# Reading an Interface: Superoxide Dismutase and a Helical Minibinder

A tryptophan is the landmark of this site: a broad, flat aromatic side chain on a helix of the target, with leucines, an arginine and a tyrosine around it. The target is superoxide dismutase from a Solirubrobacterales bacterium, and the binder is a 69-residue minibinder. Structures and changes in binding alike are computed here, not measured, so whether any design really binds is unknown.

Target sequence: MAGASVKVLAILRPRGASDVRAAIASHAVEELRALWQLYSQGTVREMYSPGGPGAILILETESPATAEALLEQLPLLANHVMALELIELRPFAALRMLFAEAGRD

Starting binder: MSEESRERVLERIRNNPILGQFMELYAESQLPPDMSDEEAEEAYQADPELQEVALEFLIQLVEEAEAAA

Predicted complex (target, then binder):
Amino acid sequence: MAGASVKVLAILRPRGASDVRAAIASHAVEELRALWQLYSQGTVREMYSPGGPGAILILETESPATAEALLEQLPLLANHVMALELIELRPFAALRMLFAEAGRD
Amino acid sequence: MSEESRERVLERIRNNPILGQFMELYAESQLPPDMSDEEAEEAYQADPELQEVALEFLIQLVEEAEAAA
């Protein structure tokens, strides 16, 4: 099912509430269980810490919409503890992006 | 949990470092959330009961993934 895959960068960040640490802790075991399922299935390829609260995931799915649907089932996203940003990753862009300040599109 | 399943998980951990990271993340989730990373690592390294609980969690994860495959 992952044959026509799109590579997707997922950025999970706290929704900004000052009490988010307790909410993260209360879901931690189920979150790890769900992440392992996605990783073992080959849907999540890489997982990283951004150096603070949150997570950075690399997925390969049929579409960004598929990635969103799968990730929204994660306990921290489903319970609105974290917010999700998805960026479809494409092959490295032409040289104009290396020299253009507008790279923040 | 069988001794055979435990040995299988240990072999998988040797072959996939991400499982070791999950074991540590699970252990950290069982510790007070205000503990520093260094304090959490020291507590984990000094606590064989916590290590055993984390290993049981990993064994469960591996078995669940194999059943789903």

The tryptophan is target W36. Near it lie target L32, R33, L35 and Y39, with M47 on a neighboring strand. In the starting model, binder helices 2 and 4 cover this surface. Each variant is compared with the template, the best design so far, and replaces it only if predicted to bind better. Try to answer each question before reading on.

## 1. Y26W

Binder Y26, on helix 2, rests against target V29. The edit swaps one large aromatic for a larger one. Does Y26W reduce the binder's predicted affinity for the target?

Prediction: Yes, it reduces it, and the template stays. The model offers no trustworthy placement for W26, so the contacts cannot say why. Perhaps the bulkier ring fits poorly beside V29.

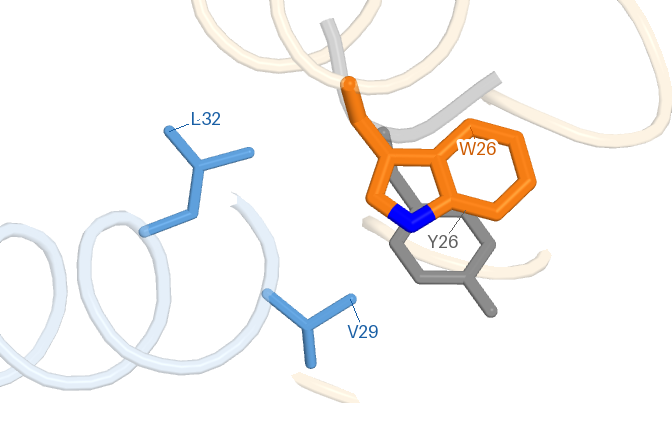
Y26W in close-up, with the old side chain gray, the new one orange and target residues V29 and L32 blue. Each close-up shows one of several predicted models, with close polar atoms joined by dashes; the description keeps to bonds found in a majority of the models.

## 2. F22Y and L25M

Both edits fall on binder helix 2. F22 sits among target L32, L35, W36 and M47; L25 touches target L32. Does the pair F22Y and L25M impair predicted binding to the target?

Prediction: Yes, binding is impaired, and the template is kept. Neither new residue has a reliable pose. Tyrosine's added hydroxyl may be unwelcome among such greasy neighbors, but the two edits are not separated.

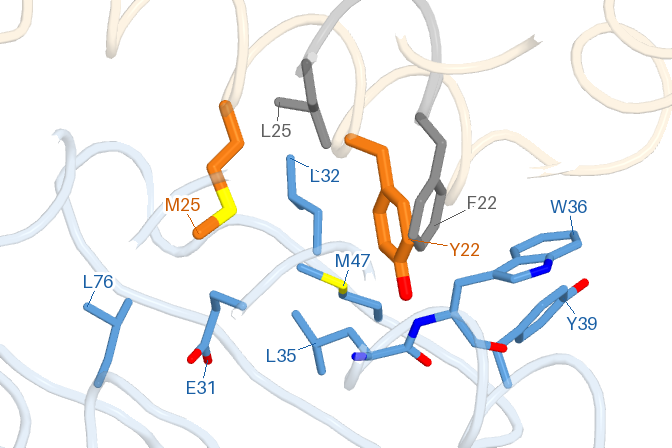
F22Y and L25M beside target residues including L32, L35, W36 and M47.

## 3. Q30H, Q60L and A65G

These binder residues have only light contacts: Q30 on helix 2 with target V29, Q60 on helix 4 with target R33, and A65 on helix 4 with target W36, Q37 and S40. Is this variant expected to keep, gain or lose binding to the target?

Prediction: Likely to lose binding, so the template stands. The new side chains cannot be placed with confidence, and the contacts leave the loss unexplained. One possibility is that glycine, which has no side chain, loosens helix 4.

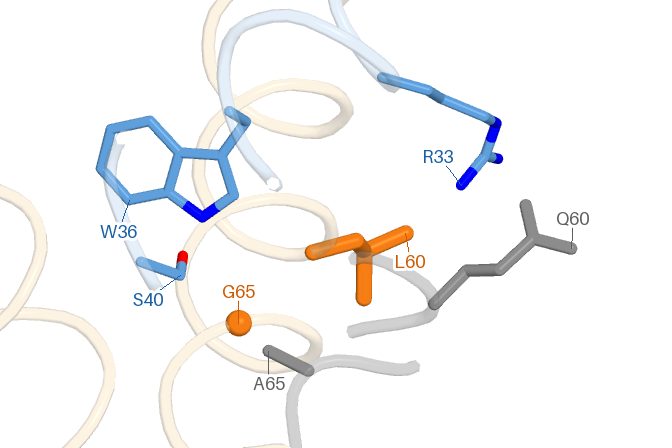
A65G and Q60L, with target R33, W36 and S40.

## 4. F22Q and F57H

Two binder phenylalanines change. F22 on helix 2 fills the space between target L32, L35, W36 and M47; F57 on helix 4 lies against target V29 and L32. Is this pair an upgrade over the template for predicted binding?

Prediction: No, it's a downgrade, and a large one. The template does not change. No dependable pose exists for either replacement. Both put polar groups where greasy rings had been, a likely cost on this surface, though the share owed to each edit is unknown.

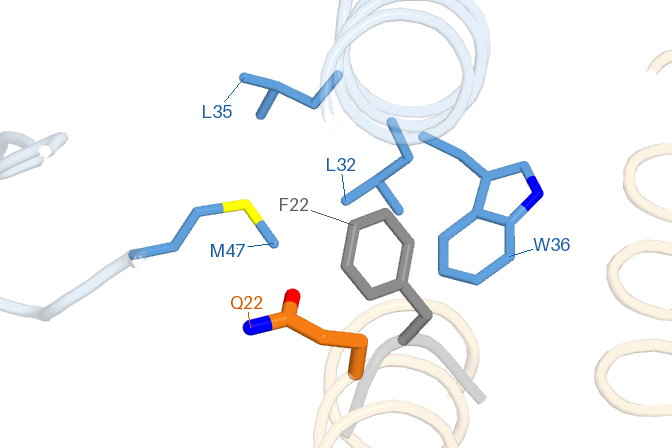
F22Q laid onto the earlier design's pose, with target L32, L35, W36 and M47.

## 5. V62I and E64T

On binder helix 4, V62 lightly touches target W36, while E64 forms a salt bridge with target R33. One edit adds greasy bulk; the other removes a charge. Does the variant bind the target less well than the template, by prediction?

Prediction: No, just as well, and the template is retained. I62 now makes a firm contact with target W36, while T64 has no lasting contact. The extra greasy contact may offset the lost charge pairing, but the edits were only tried together.

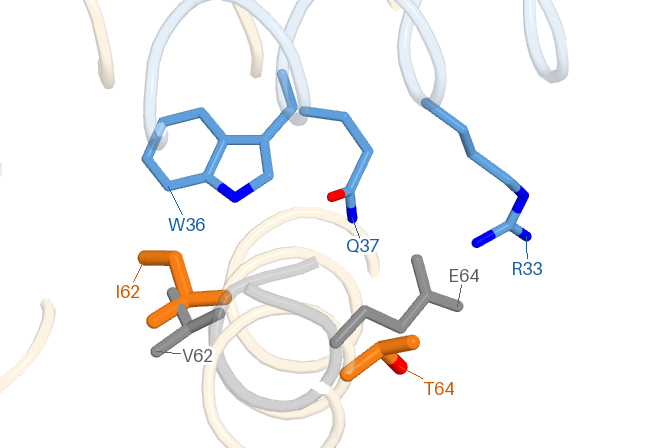
V62I and E64T near target R33, W36 and Q37.

## 6. L61N and A68V

Binder L61, on helix 4, lies against target R33 and W36, and its backbone hydrogen-bonds to W36. A68, farther along the helix, has no steady contact with the target. Do L61N and A68V reduce the binder's predicted affinity?

Prediction: Yes, they reduce it, and the template remains. Neither new residue is placed reliably. Asparagine is polar and short, so it may cover target W36 less well than leucine; what A68V contributes is unclear.

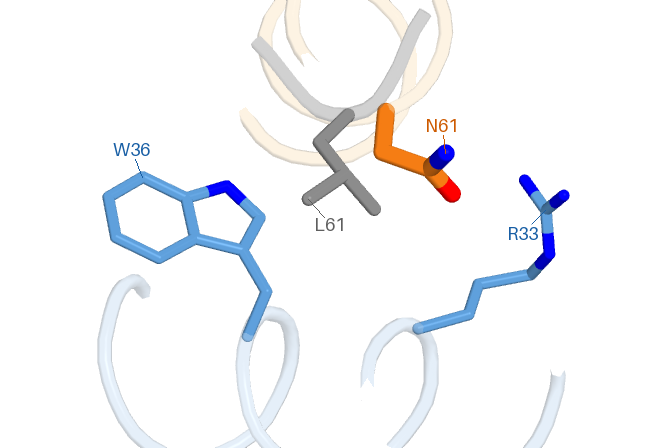
L61N laid onto the earlier design's pose, with target R33 and W36.

## 7. L19V

Binder L19, on helix 2, leans on target W36. Valine is also greasy but smaller. Does L19V impair predicted binding of this binder to the target?

Prediction: No, it improves binding, and the L19V variant becomes the template. V19 touches both target W36 and Y39, and binder L58 now meets W36 too. The smaller side chain may let the helices settle closer to the tryptophan. As the only edit, L19V earns the credit.

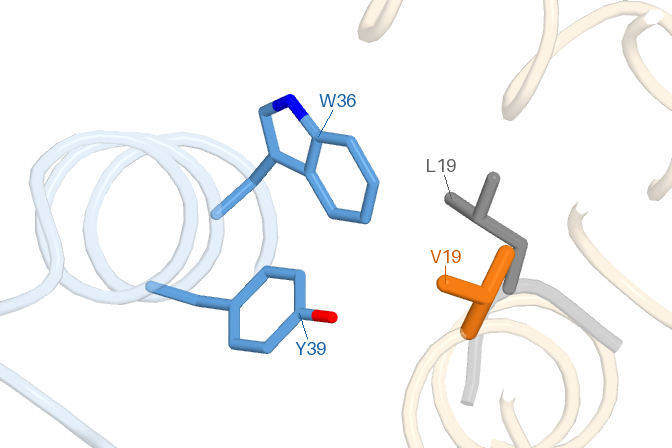
L19V beside target W36 and Y39.

## 8. N16D and A65Q

Binder N16, in a loop, hydrogen-bonds to target Y39. Binder A65, on helix 4, lightly touches target W36 and S40. Is the N16D and A65Q variant expected to keep, gain or lose binding?

Prediction: Likely to gain binding, so this variant is the new template. D16 keeps the hydrogen bond to Y39, Q65 gains hydrogen bonds to W36 and S40, and binder R12 now lies against W36. Glutamine's polar reach plausibly helps, but the two edits share the credit.

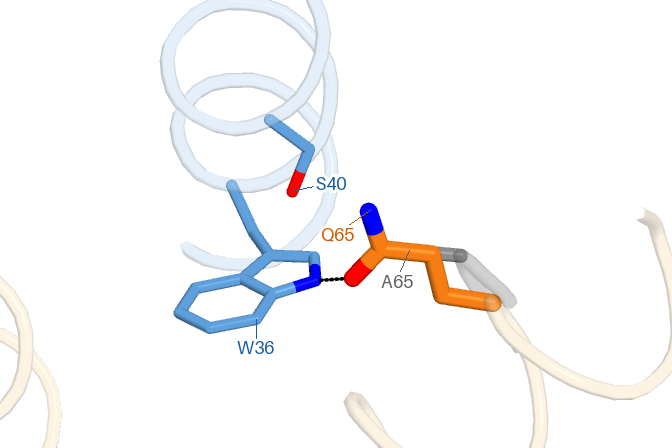
A65Q with target W36 and S40.

## 9. F57L, L58V and E64A

All three edits are on binder helix 4. F57 touches target L32 and R33, L58 rests on W36, and E64 pairs with R33. Is this variant an upgrade over the template for predicted binding?

Prediction: No, it's a downgrade, by a wide margin, and the template holds. L57 retains only faint contact with L32 and R33, while V58 and A64 have none that lasts. Q65 loses its bond to S40. New contacts, F22 with L32 and a D37 salt bridge with target R21, do not make up for this. Lost greasy coverage is the likeliest reason.

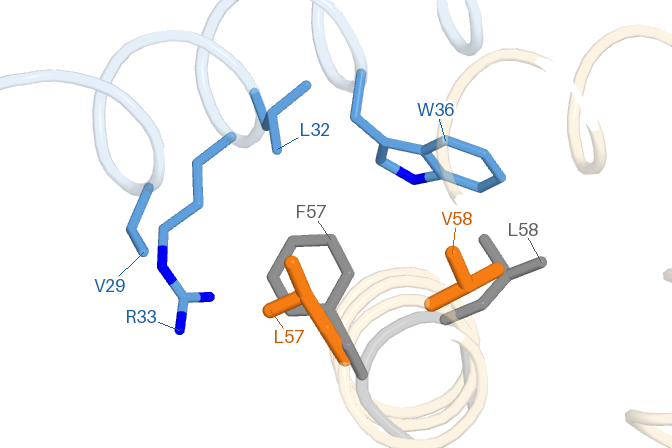
F57L and L58V, with target V29, L32, R33 and W36.

## 10. L58Q, L61Q and E64A

Helix 4 again: binder L58 rests on target W36, L61 on R33 and W36, and E64 pairs with R33. Does this variant bind the target less well than the template, by prediction?

Prediction: No, just as well, and the template is unchanged. Q58 only skims W36, but Q61 still lies against it and adds a backbone hydrogen bond. The E64 salt bridge is gone, Q65 swaps its hydrogen bonds for contact with S40, and F22 gains L32. Glutamine is long enough to keep some cover over the tryptophan, which may explain the tie.

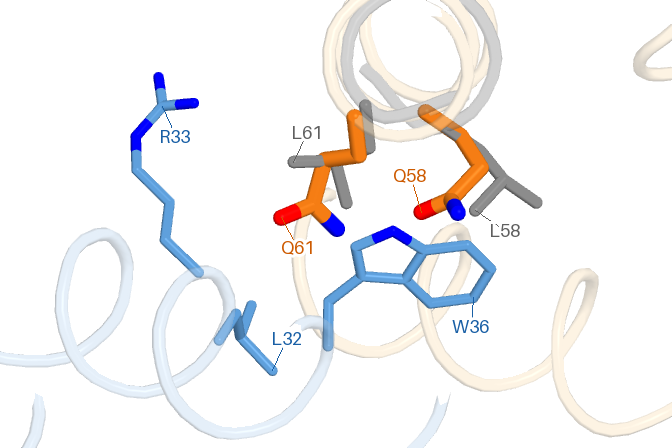
L58Q and L61Q near target L32, R33 and W36.

## 11. F57L and V62I

Binder F57 touches target L32 and R33; V62, also on helix 4, touches W36. Do F57L and V62I reduce the binder's predicted affinity for the target?

Prediction: Yes, they reduce it severely, and the template stays in place. Neither new side chain has a trustworthy pose. Leucine is greasy but lacks the aromatic ring, and that loss may matter here; the pairing leaves it unproven.

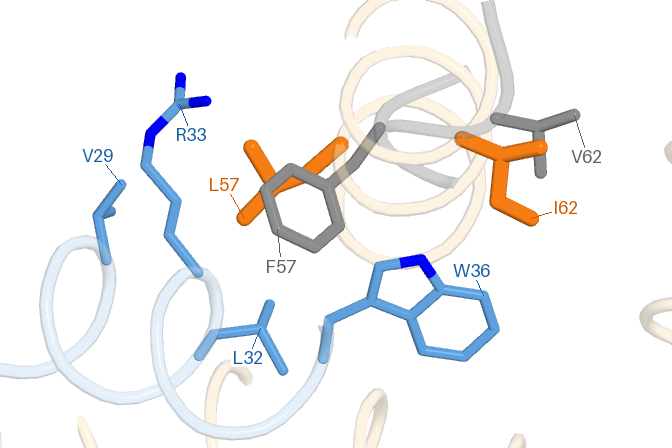
F57L and V62I, with target V29, L32, R33 and W36.

## 12. I13V, I18V and A69Q

Binder I18, on helix 2, lies against target Y39. I13 on helix 1 and A69 near the chain's end have no steady target contact. Does this trio impair predicted binding?

Prediction: No, it improves binding, and the trio joins the template. V18 still meets Y39, and the other two still touch nothing steadily. The contacts do not explain the gain, nor can it be assigned to one edit.

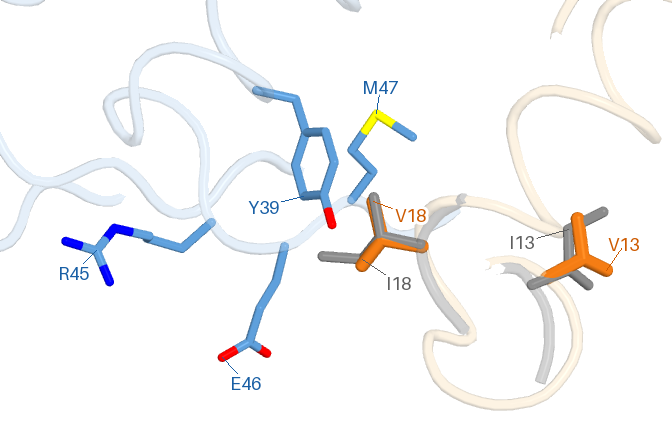
I18V and I13V, with target Y39, R45, E46 and M47.

## 13. R12E, F22Y and E64D

Binder R12, on helix 1, lies against target W36. F22 sits among L35, W36, Y39 and M47, and E64 pairs with R33. Is this variant expected to keep, gain or lose binding?

Prediction: Likely to lose binding, and heavily, so the template is untouched. E12 lets go of W36. Y22 keeps greasy contacts and gains a hydrogen bond to W36's backbone, D64 keeps the salt bridge, and D37 gains one with target R21. Yet binder Q21 loses M47, and V19 loses Y39. These scattered losses may outweigh the new polar contacts.

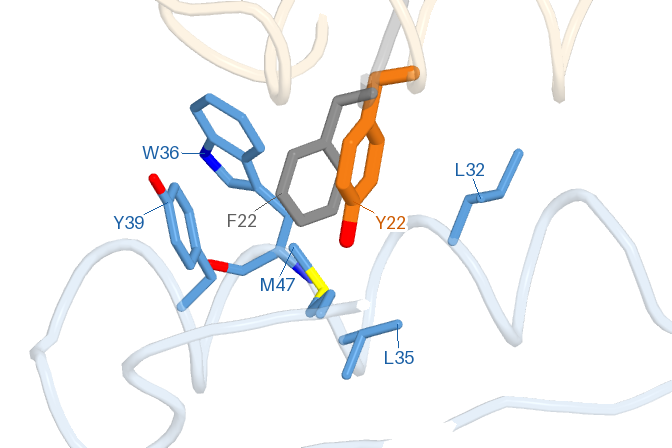
F22Y among target L32, L35, W36, Y39 and M47.

## 14. S29A and F57I

Binder S29, on helix 2, brushes target A28 and V29; F57, on helix 4, touches L32 and R33. Is this pair an upgrade over the template for predicted binding?

Prediction: No, it's a downgrade, again a large one, and the template persists. A29 keeps its light contacts and adds L32, but I57 has no steady contact. Binder Y26 trades V29 for a hydrogen bond to L32's backbone. The missing ring at 57 is a plausible cause, not an isolated one.

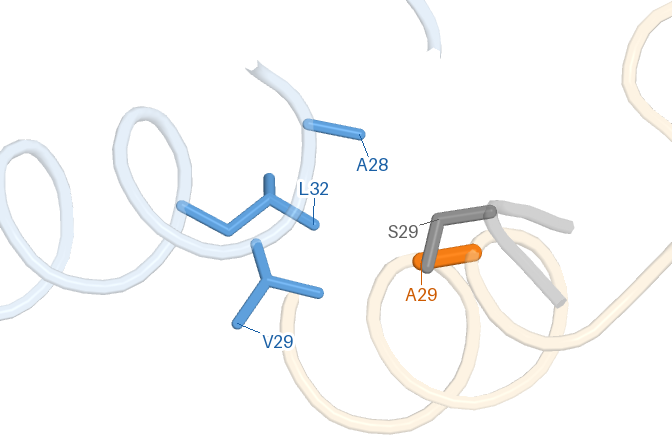
S29A with target A28, V29 and L32.

## 15. V18R, L25V and Y26D

Three helix 2 residues of the binder change: V18 touches target Y39, L25 touches L32, and Y26 touches V29 and L32. Does this variant bind the target less well than the template, by prediction?

Prediction: Yes, far less well, and the template survives. None of the new side chains is placed confidently. Two edits bring charge to positions that had made greasy contacts, a probable penalty.

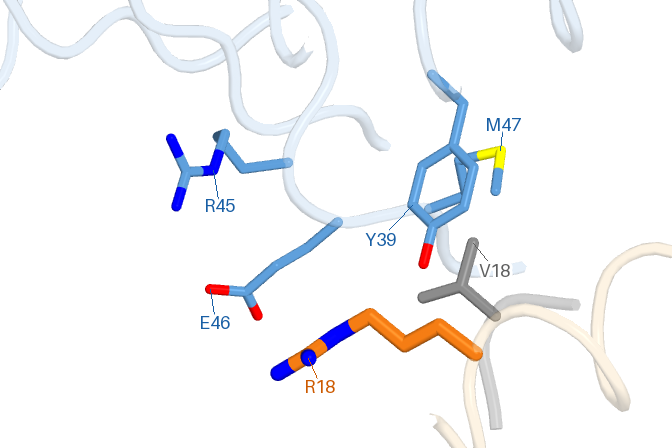
V18R near target Y39, R45, E46 and M47.

## 16. Q21K, Y26F and L58F

On binder helix 2, Q21 hydrogen-bonds to the backbone of target M47 and touches its side chain, while Y26 meets V29 and L32. On helix 4, L58 rests on W36. Do these edits reduce the predicted affinity?

Prediction: Yes, they reduce it greatly, and the template carries on. K21 has no steady contact, F26 keeps only V29, and F58 still meets W36. Elsewhere, V19 and F22 lose Y39 and F57 loses R33, though F22 gains L32. The larger ring at 58 may disturb its neighbors, but the edits cannot be told apart.

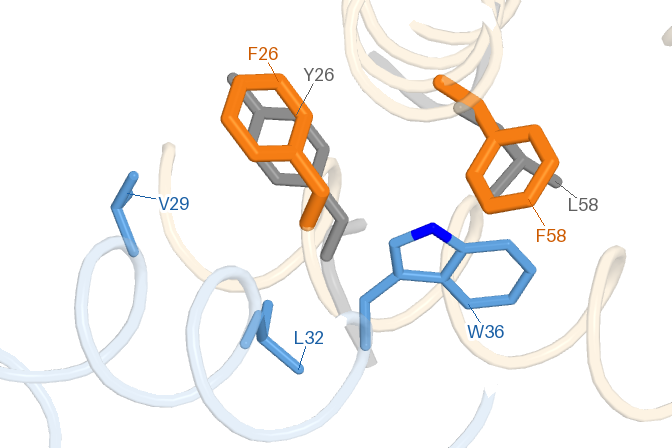
Y26F and L58F, with target V29, L32 and W36.

## 17. M23R and A54G

Binder M23, on helix 2, and A54, on helix 4, have no steady contact with the target. Does the pair impair predicted binding?

Prediction: No, it improves binding, and both edits enter the template. R23 and G54 still have no steady contact. Q65 now also rests against target W36, while V62 leaves it. That exchange does not clearly explain the gain.

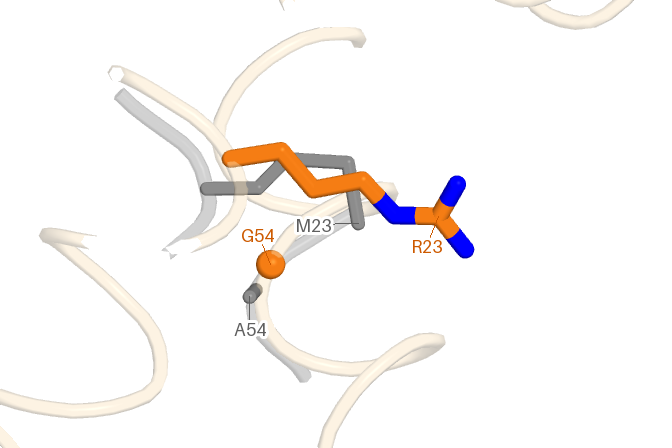
M23R and A54G, with no target residue close enough to be drawn.

## 18. D16H, F57L and L58W

Binder D16, in its loop, hydrogen-bonds to target Y39. On helix 4, F57 touches R33 and L58 rests on W36. Is this variant expected to keep, gain or lose binding?

Prediction: Likely to lose binding, by a large margin, so the template stands. No replacement has a reliable pose. Tryptophan is much bulkier than leucine and may crowd this spot, but all three edits could contribute.

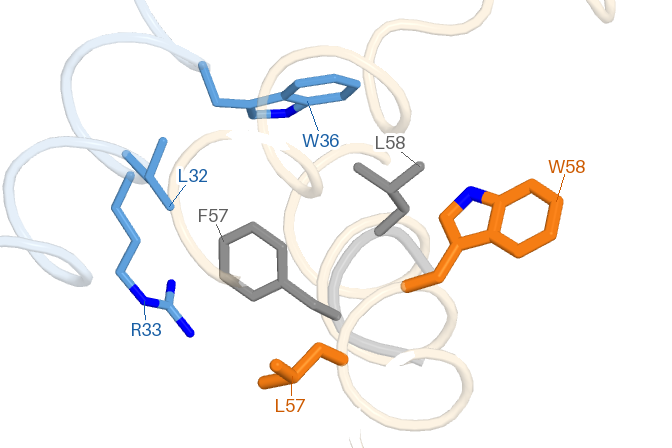
F57L and L58W laid onto the earlier design's pose, with target L32, R33 and W36.

## The final design

The best design is the template left after variant 17. It carries L19V, N16D, A65Q, I13V, I18V, A69Q, M23R and A54G, and is predicted to bind far better than the start.

Final binder: MSEESRERVLERVRNDPVVGQFRELYAESQLPPDMSDEEAEEAYQADPELQEVGLEFLIQLVEEQEAAQ

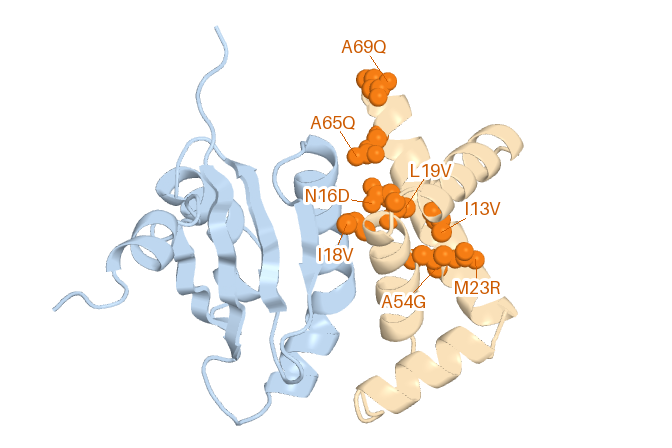
The whole final complex, target pale blue and binder pale orange, with side chains that differ from the start as orange spheres.

## What this target wants from a binder

The predictions favor a greasy surface around target W36, edged with a few well-placed polar groups. At binder 22 and 57, they favor phenylalanine: every variant that replaced either one lost, though always alongside other edits. Y26 is also best kept; tryptophan there lost on its own, and aspartate and phenylalanine lost in company. At 19, valine is the one clearly isolated gain.

Leucine at 25 and valine at 18 suit their greasy neighbors, while charge at 18 or 26 appeared in a heavy loss. Leucine at 58 looks safer than valine, phenylalanine or tryptophan, though glutamine at 58 and 61 together was tolerated. Polar groups seem useful at the rim: aspartate at 16 for Y39, glutamine at 21 for M47, and glutamine at 65 for W36 and S40. The E64 salt bridge with R33 looks less essential, since two variants without it held level.

Avoid, then, trimming the phenylalanines, putting charge into greasy contacts, or crowding W36. Some gains came from residues that touch nothing on the target, so contacts alone do not tell the whole story.